# Mutating a minibinder against a predicted kinase

The target is a predicted kinase from Thermodesulforhabdus norvegica.

Target sequence: MKGKEFVLMIGLPRSGKSTYVDRFLSEYQLVCPDDIRKGLGVKHDRRLEPFVWAVVEAQLRALMERGRPVVLDATNTVNQARSKWIGLAKDYGYEVRLVWIDTPLSVCLDRAKQDGFPESVLLRMYHQLKKEPPDESCSLYKLERIPYESGTPDDGSGESRGDCAQLD

Starting minibinder: SLRKRIFFLLRILAKINSRLARRIKDFIEESEANGKSIDGDNEDFDDFLSSLISEDIGDDDKEFLKAFRDFYRFIINQ

Here is the predicted structure of the unmutated complex.
Amino acid sequence: MKGKEFVLMIGLPRSGKSTYVDRFLSEYQLVCPDDIRKGLGVKHDRRLEPFVWAVVEAQLRALMERGRPVVLDATNTVNQARSKWIGLAKDYGYEVRLVWIDTPLSVCLDRAKQDGFPESVLLRMYHQLKKEPPDESCSLYKLERIPYESGTPDDGSGESRGDCAQLD
Amino acid sequence: SLRKRIFFLLRILAKINSRLARRIKDFIEESEANGKSIDGDNEDFDDFLSSLISEDIGDDDKEFLKAFRDFYRFIINQ
């Protein structure tokens, strides 16, 4: 059984983050903004995005207070967002592990074409992540960079994508 | 429907604090048994959530309930 560990996923839309979570992190309590959007029945309603993220934060705090192992399945391509969640977990005494699904842009774009995910959003997140990649020598967390293996199945039918409309 | 969204939030809460989720569910069922729909503006429900927030419950549970109440207030004031 996992102790007080927080896993922060990092990756572009269509990189295979949710597939990784389903395969390797099934013991963790899943917090996923896309699941919250789906459950609240909100689609493209910007006015409800602050509420989605308030629920994410409230869920994280309550799980961490109880010492549950937790994974946040979102793109986390902006350093300010990563720093917020890392700081939150450290406030609860958690060990932090960043899992960076480092799938090449070209693979993510090909997958996005197949299911209609907007290329402009994907490219913006790529630029965000390239400009501010996770600091590989930071003592606040352990970083696992998961390389893409050509020929490894990612059927794209894995769940979603903590990939939209992330507030700063 | 608003009721459907409220019950989604209750399912999240139930994995965190099942007793608190049960209290809210019981209130909704009692209110509906008395003919007061939760699928709209229900002042008794807002008052109930506010009363739970005022109790001596864990701070993080309070923050979840505040987010819950803020969502409810936002929707009914549209």
């Amino acid at each position: 059984m996992k102790g007080k560990e927080f896993v922060l996923m990092i990756g572009l839309p269509r990189s295979g983050k949710s597939t990784y979570v389903d395969r390797f992190l099934s013991e963790y309590q899943l917090v996923c903004p896309d699941d919250i959007r789906k459950g609240l029945g909100v689609k493209h309603d910007r006015r409800l995005e602050p509420f989605v993220w308030a629920v994410v934060e409230a869920q994280l705090r309550a799980l961490m207070e109880r010492g549950r192992p937790v994974v946040l399945d979102a793109t986390n391509t902006v350093n300010q967002a990563r720093s917020k969640w890392i700081g939150l977990a450290k406030d609860y005494g958690y060990e932090v592990r960043l899992v960076w699904i480092d799938t090449p842009l070209s693979v993510c774009l090909d997958r996005a074409k197949q299911d209609g995910f907007p290329e402009s959003v994907l490219l913006r997140m790529y630029h965000q992540l390239k400009k501010e990649p996770p600091d590989e020598s930071c003592s606040l967390y352990k970083l696992e960079r998961i390389p893409y293996e050509s020929g490894t199945p990612d059927d794209g039918s894995g769940e979603s994508r903590g990939d939209c409309a992330q507030l700063d | 429907s608003l009721r459907k969204r409220i019950f989604f939030l209750l399912r999240i809460l139930a994995k965190i604090n099942s007793r608190l989720a049960r209290r809210i569910k019981d209130f909704i069922e009692e209110s509906e048994a008395n003919g007061k729909s939760i699928d709209g503006d229900n002042e008794d429900f807002d008052d109930f959530l506010s009363s739970l927030i005022s109790e001596d419950i864990g701070d993080d549970d309070k923050e979840f309930l505040k987010a819950f109440r803020d969502f409810y207030r936002f929707i009914i004031n549209q």

Every structure and binding change described here is a computational prediction rather than an observation.

## F8L and D61Y

Do F8L and D61Y make this a better binder? No, the prediction is a far worse one. In the starting binder, Phe8 on helix 1 rests against the target's Ile36, Gly39 and Leu40, while Asp61 on helix 4 forms a salt bridge with target Arg66. Leucine offers less surface and tyrosine has no charge, so either could hurt, but the mutant cannot be placed reliably on the target. The starting design remains the parent sequence, the best so far, from which the next mutant is made.

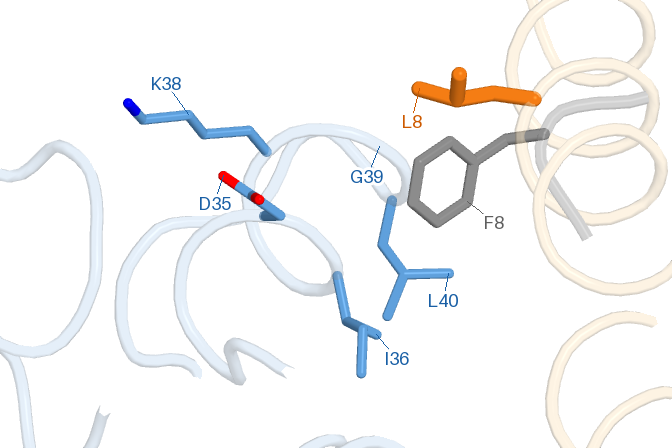
F8L near target Ile36, Gly39 and Leu40, with the old side chain gray, the new one orange and target residues blue. Each close-up shows one of several predicted models, with close polar atoms joined by dashes; some don't hold up in repeat predictions, and the text doesn't count them.

## I16F

What would you predict I16F does to target engagement? Much stronger engagement is expected. Like isoleucine, phenylalanine at this helix 1 position touches the target's Gln59, Ala62 and Arg66 and hydrogen-bonds to that arginine through its backbone. Elsewhere, binder Leu9, Phe71 and Phe74 gain contacts with target Val55, Leu48 and Phe51, respectively. The larger ring may fill its site better and settle both helices against the target. I16F joins the parent sequence.

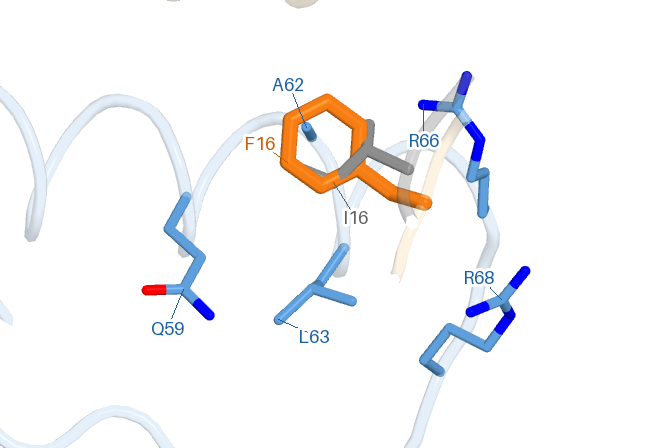
I16F among target Gln59, Ala62, Leu63, Arg66 and Arg68.

## K15Q and F16Y

If K15Q and F16Y go into helix 1, is the complex more or less stable? Far less stable, by prediction. Binder position 15 trades a backbone hydrogen bond to target Arg68 for a hydrogen bond to target Gln59. The binder's Tyr16 keeps its contacts with target Ala62 and Arg66 but leaves Gln59, and binder Asp60 slips off Ala62. The added hydroxyl may fit poorly, though the two mutations cannot be judged separately. Neither is kept.

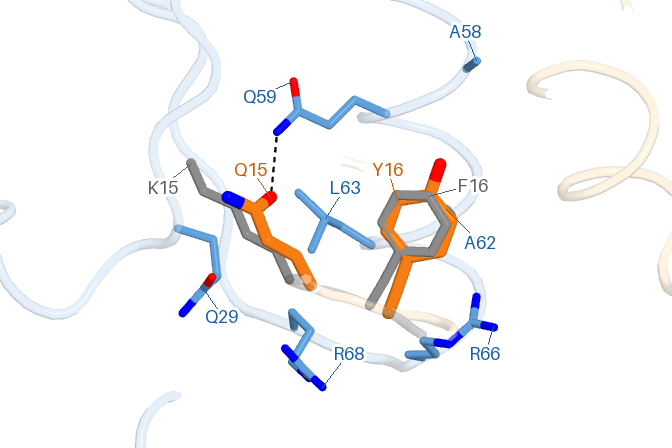
K15Q and F16Y with target Gln59, Ala62, Arg66 and Arg68.

## I12S and K25R

Do I12S and K25R improve the binder? No, it is predicted to be much worse. In the parent sequence, Ile12 on helix 1 leans on target Gln59, whereas Lys25 on helix 2 has no lasting contact with the target. Losing isoleucine's nonpolar bulk is the natural suspect, but the mutant yields no trustworthy arrangement to inspect, and K25R may contribute. Both are dropped.

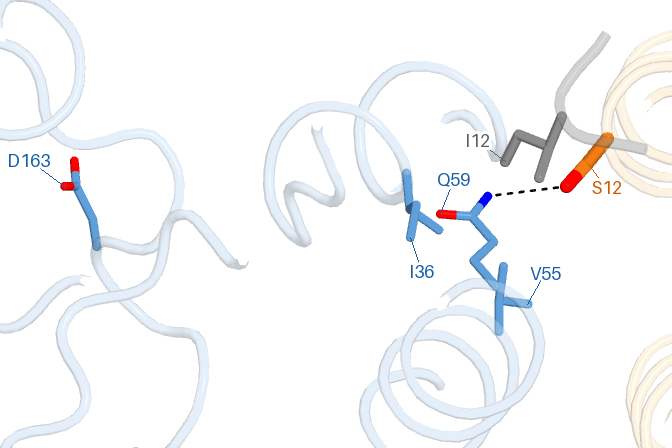
I12S beside target Ile36, Val55 and Gln59.

## D60V

What does D60V mean for target engagement? Weaker engagement is predicted. Binder Asp60, on helix 4, touches the target's Arg61 and Ala62 and hydrogen-bonds to its Tyr92, but sits near the like charge of its Glu65. Valine removes that repulsion and nestles against Glu65, at the price of the hydrogen bond. Binder Lys15, Phe16 and Phe71 also lose their links to target Arg68, Gln59 and Leu48, respectively. Here the losses seem to outweigh the relief, and the parent sequence stands.

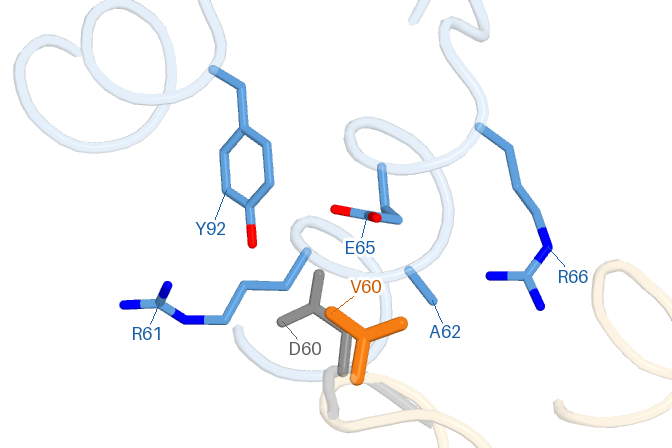
D60V with target Arg61, Ala62, Glu65 and Tyr92.

## S54G

With S54G in the binder, is the complex more or less stable? The modelled complex is much less stable. Neither serine nor glycine at this helix 3 position makes steady contact with the target, so the contacts offer no explanation. Glycine is flexible and tends to destabilize helices, which suggests a cost to the binder's own fold. Ser54 stays.

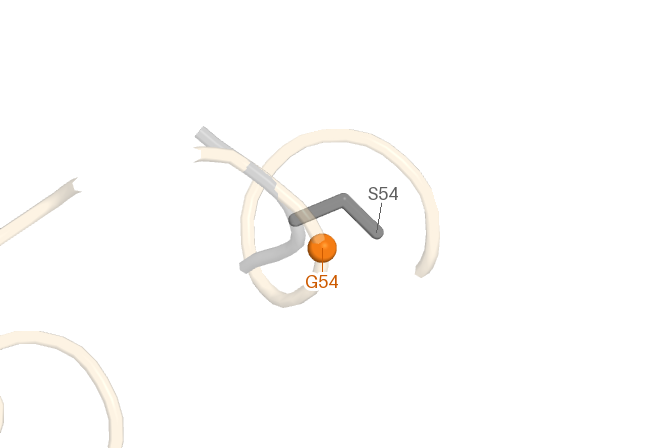
S54G, with no target residue close enough to be drawn.

## E63M

Does E63M make a better binder? No, a worse one is predicted. Glu63 on binder helix 4 only grazes target Ala58, while methionine settles against both Ala58 and Arg61. Binder Asp70 also gains a contact with target Phe51. These gains do not explain the decline; perhaps a negative charge is useful near the target's Arg61 even without a salt bridge. The mutation is set aside.

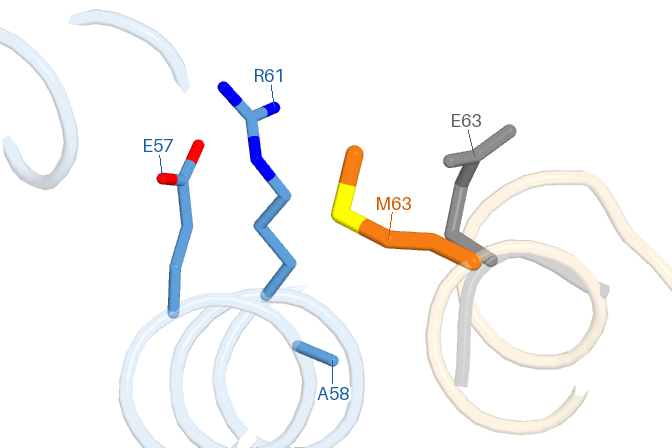
E63M near target Glu57, Ala58 and Arg61.

## A67I

How would you expect A67I to affect target engagement? The prediction is stronger engagement. Ala67 on binder helix 4 scarcely reaches the target's Phe51 and Ala54, whereas isoleucine sits against Ala54. Binder Asp70 picks up target Phe51, although binder Leu9 loses target Val55. A small alanine on the target plausibly leaves room that a larger nonpolar side chain can fill. The parent sequence now carries I16F and A67I.

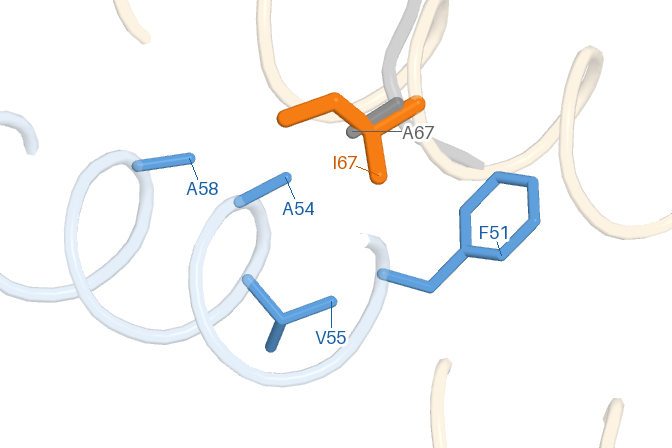
A67I facing target Phe51, Ala54, Val55 and Ala58.

## F8H and F74I

If the binder takes on F8H and F74I, does the complex gain or lose stability? It is predicted to lose a great deal. Binder Phe8 covers the target's Asp35, Ile36 and Gly39, and Phe74 on helix 4 covers the target's Arg47, Leu48 and Phe51. Histidine is more polar and isoleucine lacks a flat ring, so both patches may suffer, but the mutant's placement is too uncertain to tell. Both phenylalanines stay.

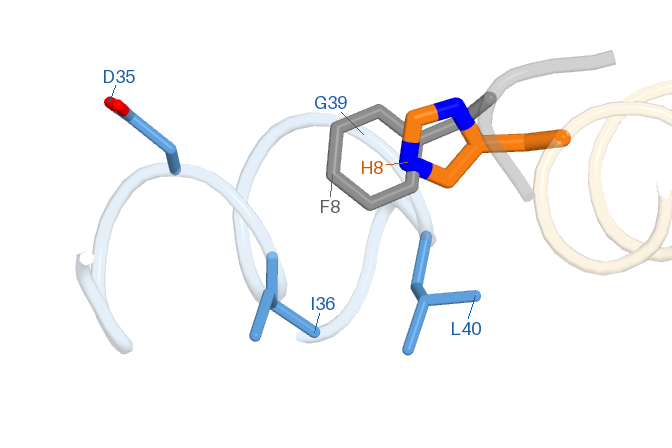
F8H beside target Asp35, Ile36, Gly39 and Leu40.

## I12N and Q78W

Is the binder better with I12N and Q78W? No, it is computed to be far worse. Binder Asn12 still touches target Gln59 and adds a hydrogen bond to it. At the binder's C-terminus, Trp78 merely brushes target Arg47, to which glutamine makes a hydrogen bond. Binder Lys15 gains a hydrogen bond to the backbone of target Leu30, while binder Asp60 loses its bond to target Tyr92. New polar bonds may be poor compensation for isoleucine's nonpolar surface, though tryptophan could share the blame. Neither mutation is retained.

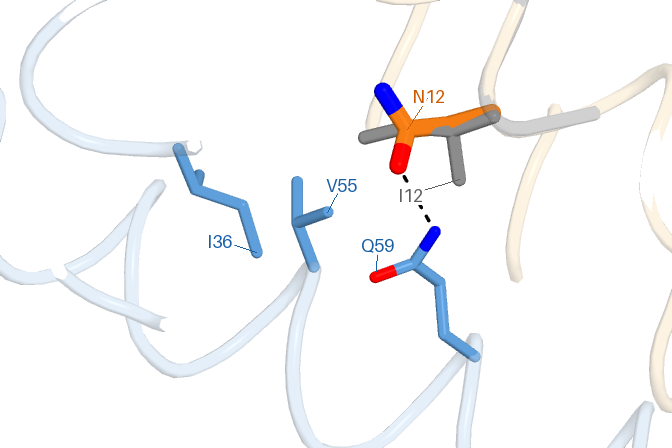
I12N with target Ile36, Val55 and Gln59.

## L9Y and Q78L

What follows for target engagement from L9Y and Q78L? Much weaker engagement is expected. On binder helix 1, Tyr9 keeps leucine's contact with target Leu40 and adds Val55. Binder Leu78 cannot make glutamine's hydrogen bond and only skims target Asp45 and Arg47. Binder Lys15 gains a bond to the backbone of target Leu30, and binder Asp70 leaves target Phe51. Tyrosine may be too bulky or polar for this greasy patch, but its effect is not isolated. The parent sequence is unchanged.

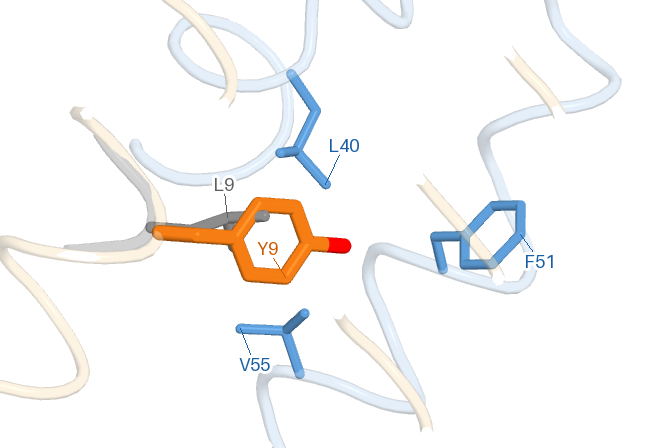
L9Y near target Leu40, Phe51 and Val55.

## I75T

Would I75T leave the complex more or less stable? About equally stable, as modelled. Ile75 on binder helix 4 touches target Leu48, and the smaller, more polar threonine has no persistent contact. That loss seems affordable, perhaps because binder Phe71 and Phe74 also cover the same leucine. With nothing gained, the parent sequence keeps Ile75.

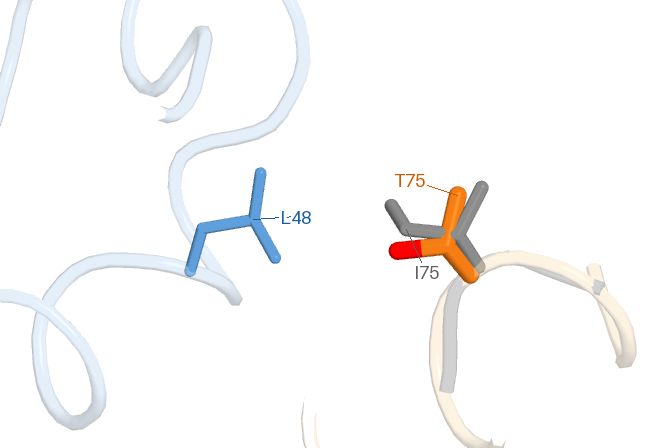
I75T beside target Leu48.

## F74M

Does F74M give a better binder? No, the prediction is a worse one. Methionine preserves the ring's contacts with target Arg47 and Phe51 but misses Leu48, and binder Gln78 loses its hydrogen bond to target Arg47. A broad, rigid ring probably spans this patch better than a flexible chain, even a nonpolar one. Phe74 remains in the parent sequence.

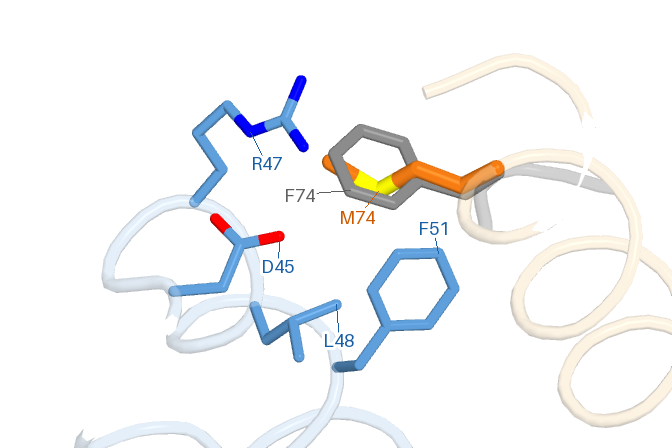
F74M among target Asp45, Arg47, Leu48 and Phe51.

## F16E

What consequence would you predict from F16E for target engagement? Computed engagement weakens. Glutamate keeps the backbone hydrogen bond to target Arg66, touches the target's Ala62 and Leu63, and forms salt bridges with its Arg66 and Arg68. However, the ring's packing against Arg66 disappears. Binder Lys15 also loses its bond to target Arg68, and binder Asp60 loses target Ala62 and Tyr92. Pairing charges apparently fails to repay these losses, so Phe16 stays.

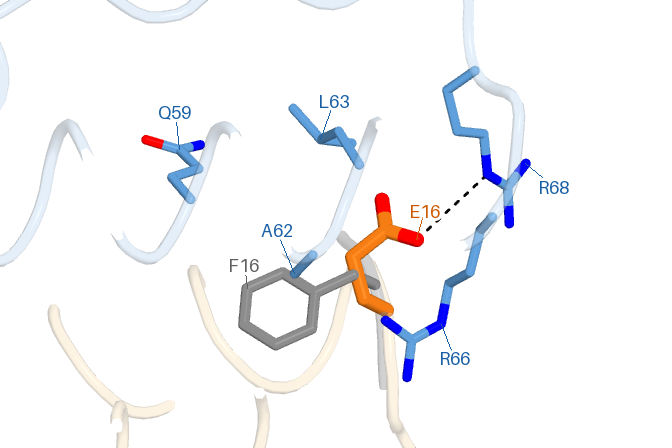
F16E with target Ala62, Leu63, Arg66 and Arg68.

## D61W

If D61W goes into the binder, is the complex more or less stable? Predicted stability falls sharply. Aspartate's salt bridge to target Arg66 gives way to a glancing contact between tryptophan and target Ala62. Binder Phe16 gains target Leu63, but binder Asp60 comes away from target Arg61 and Ala62, and binder Lys15 from target Arg68. The lost charge and the added bulk could both matter. The parent sequence keeps Asp61.

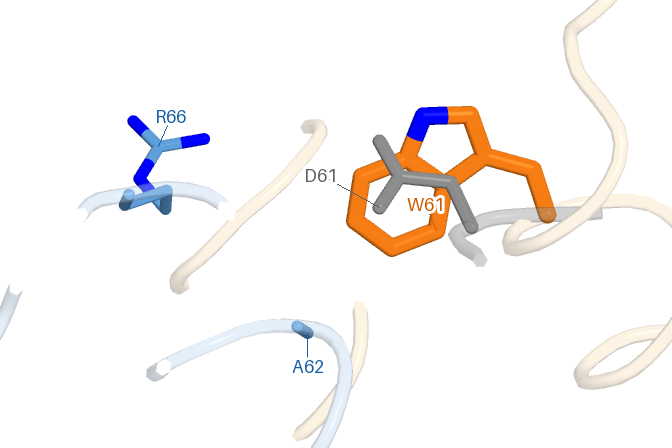
D61W near target Ala62 and Arg66.

## D39N and D60V

Do D39N and D60V together make a better binder? Yes, they are predicted to. Binder position 39 lies in a loop and has no steady contact with the target before or after. Val60 again gives up the hydrogen bond to target Tyr92, removes the repulsion with target Glu65, and lies against the target's Arg61, Ala62 and Glu65.

Alone in the earlier parent sequence, D60V fares worse and costs contacts elsewhere; here no such losses appear. The difference could come from D39N, which removes another negative charge, or from the Ile67 now in the binder. Both new mutations enter the parent sequence.

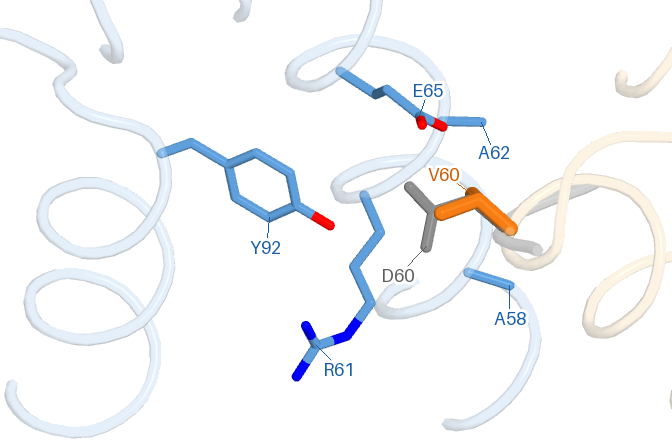
D60V among target Ala58, Arg61, Ala62, Glu65 and Tyr92.

## Q78N

What should Q78N do to target engagement? Essentially no change is predicted. Asparagine is one carbon shorter than glutamine, and the hydrogen bond to target Arg47 fades to a faint contact. This bond at the binder's tip therefore seems to contribute little, and its loss alone is unlikely to explain the mutants carrying Q78W, Q78L or F74M. The parent sequence retains Gln78.

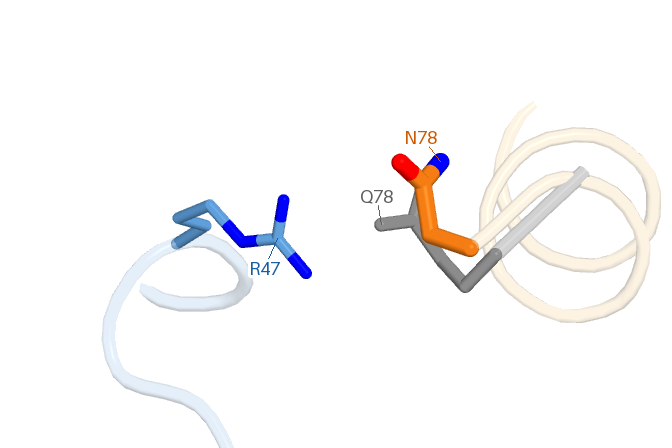
Q78N beside target Arg47.

## I67V and Q78L

With I67V and Q78L, would the complex be more or less stable? Far less stable, according to the prediction. Binder Val67 still meets target Ala54, while binder Leu78 loses the hydrogen bond to target Arg47 and hardly reaches it. Binder Ile75 leaves target Leu48, and binder Asp61 is no longer near the like charge of target Glu65. These modest shifts do not explain so large a decline. Less bulk at position 67 or an exposed leucine at the tip might contribute, and neither mutation is kept.

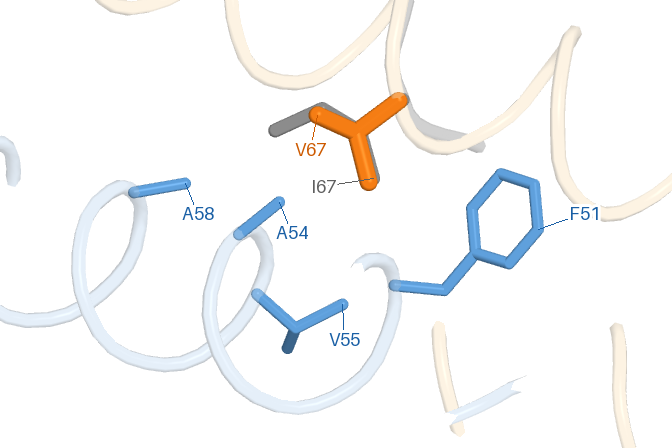
I67V facing target Phe51, Ala54, Val55 and Ala58.

## I16F, D39N, D60V and A67I together

The best design overall carries these four mutations and is predicted to bind far better than the starting design, with a confidently modelled interface.

Final sequence: SLRKRIFFLLRILAKFNSRLARRIKDFIEESEANGKSINGDNEDFDDFLSSLISEDIGDVDKEFLKIFRDFYRFIINQ

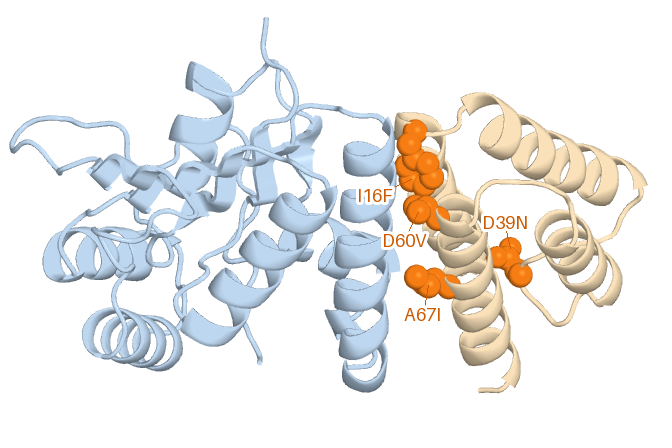
The whole final complex, with the target pale blue, the binder pale orange and the side chains that differ from the start as orange spheres.

What, then, does this target want from a binder? The predictions favor a largely nonpolar face built from helices 1 and 4. On helix 1, the clearest gain is phenylalanine at position 16, against target Ala62 and Arg66. Binder Phe8, Leu9 and Ile12 cover the target around Ile36, Leu40 and Gln59, and seem best left alone, although each is changed only alongside another mutation. Binder Arg5 hydrogen-bonds to the backbone of target Leu40, and the binder's backbone at positions 15 and 16 bonds to target Arg68 and Arg66.

On helix 4, the predictions favor aspartate at 61 for target Arg66, isoleucine at 67 opposite target Ala54, and an aromatic ring at 74 across target Arg47, Leu48 and Phe51. Binder Phe64 and Phe71 add packing but are untested. Valine at 60 is favored only in the company of Asn39 and Ile67, while positions 75 and 78 tolerate threonine and asparagine, respectively.

The predictions argue against trading interface rings for flexible or charged side chains, replacing the binder's Asp61 with a bulky aromatic or its Glu63 with methionine, and putting glycine at position 54 in helix 3. An extra contact or salt bridge is not enough by itself: the favored designs add packing while leaving most of the surrounding interface intact.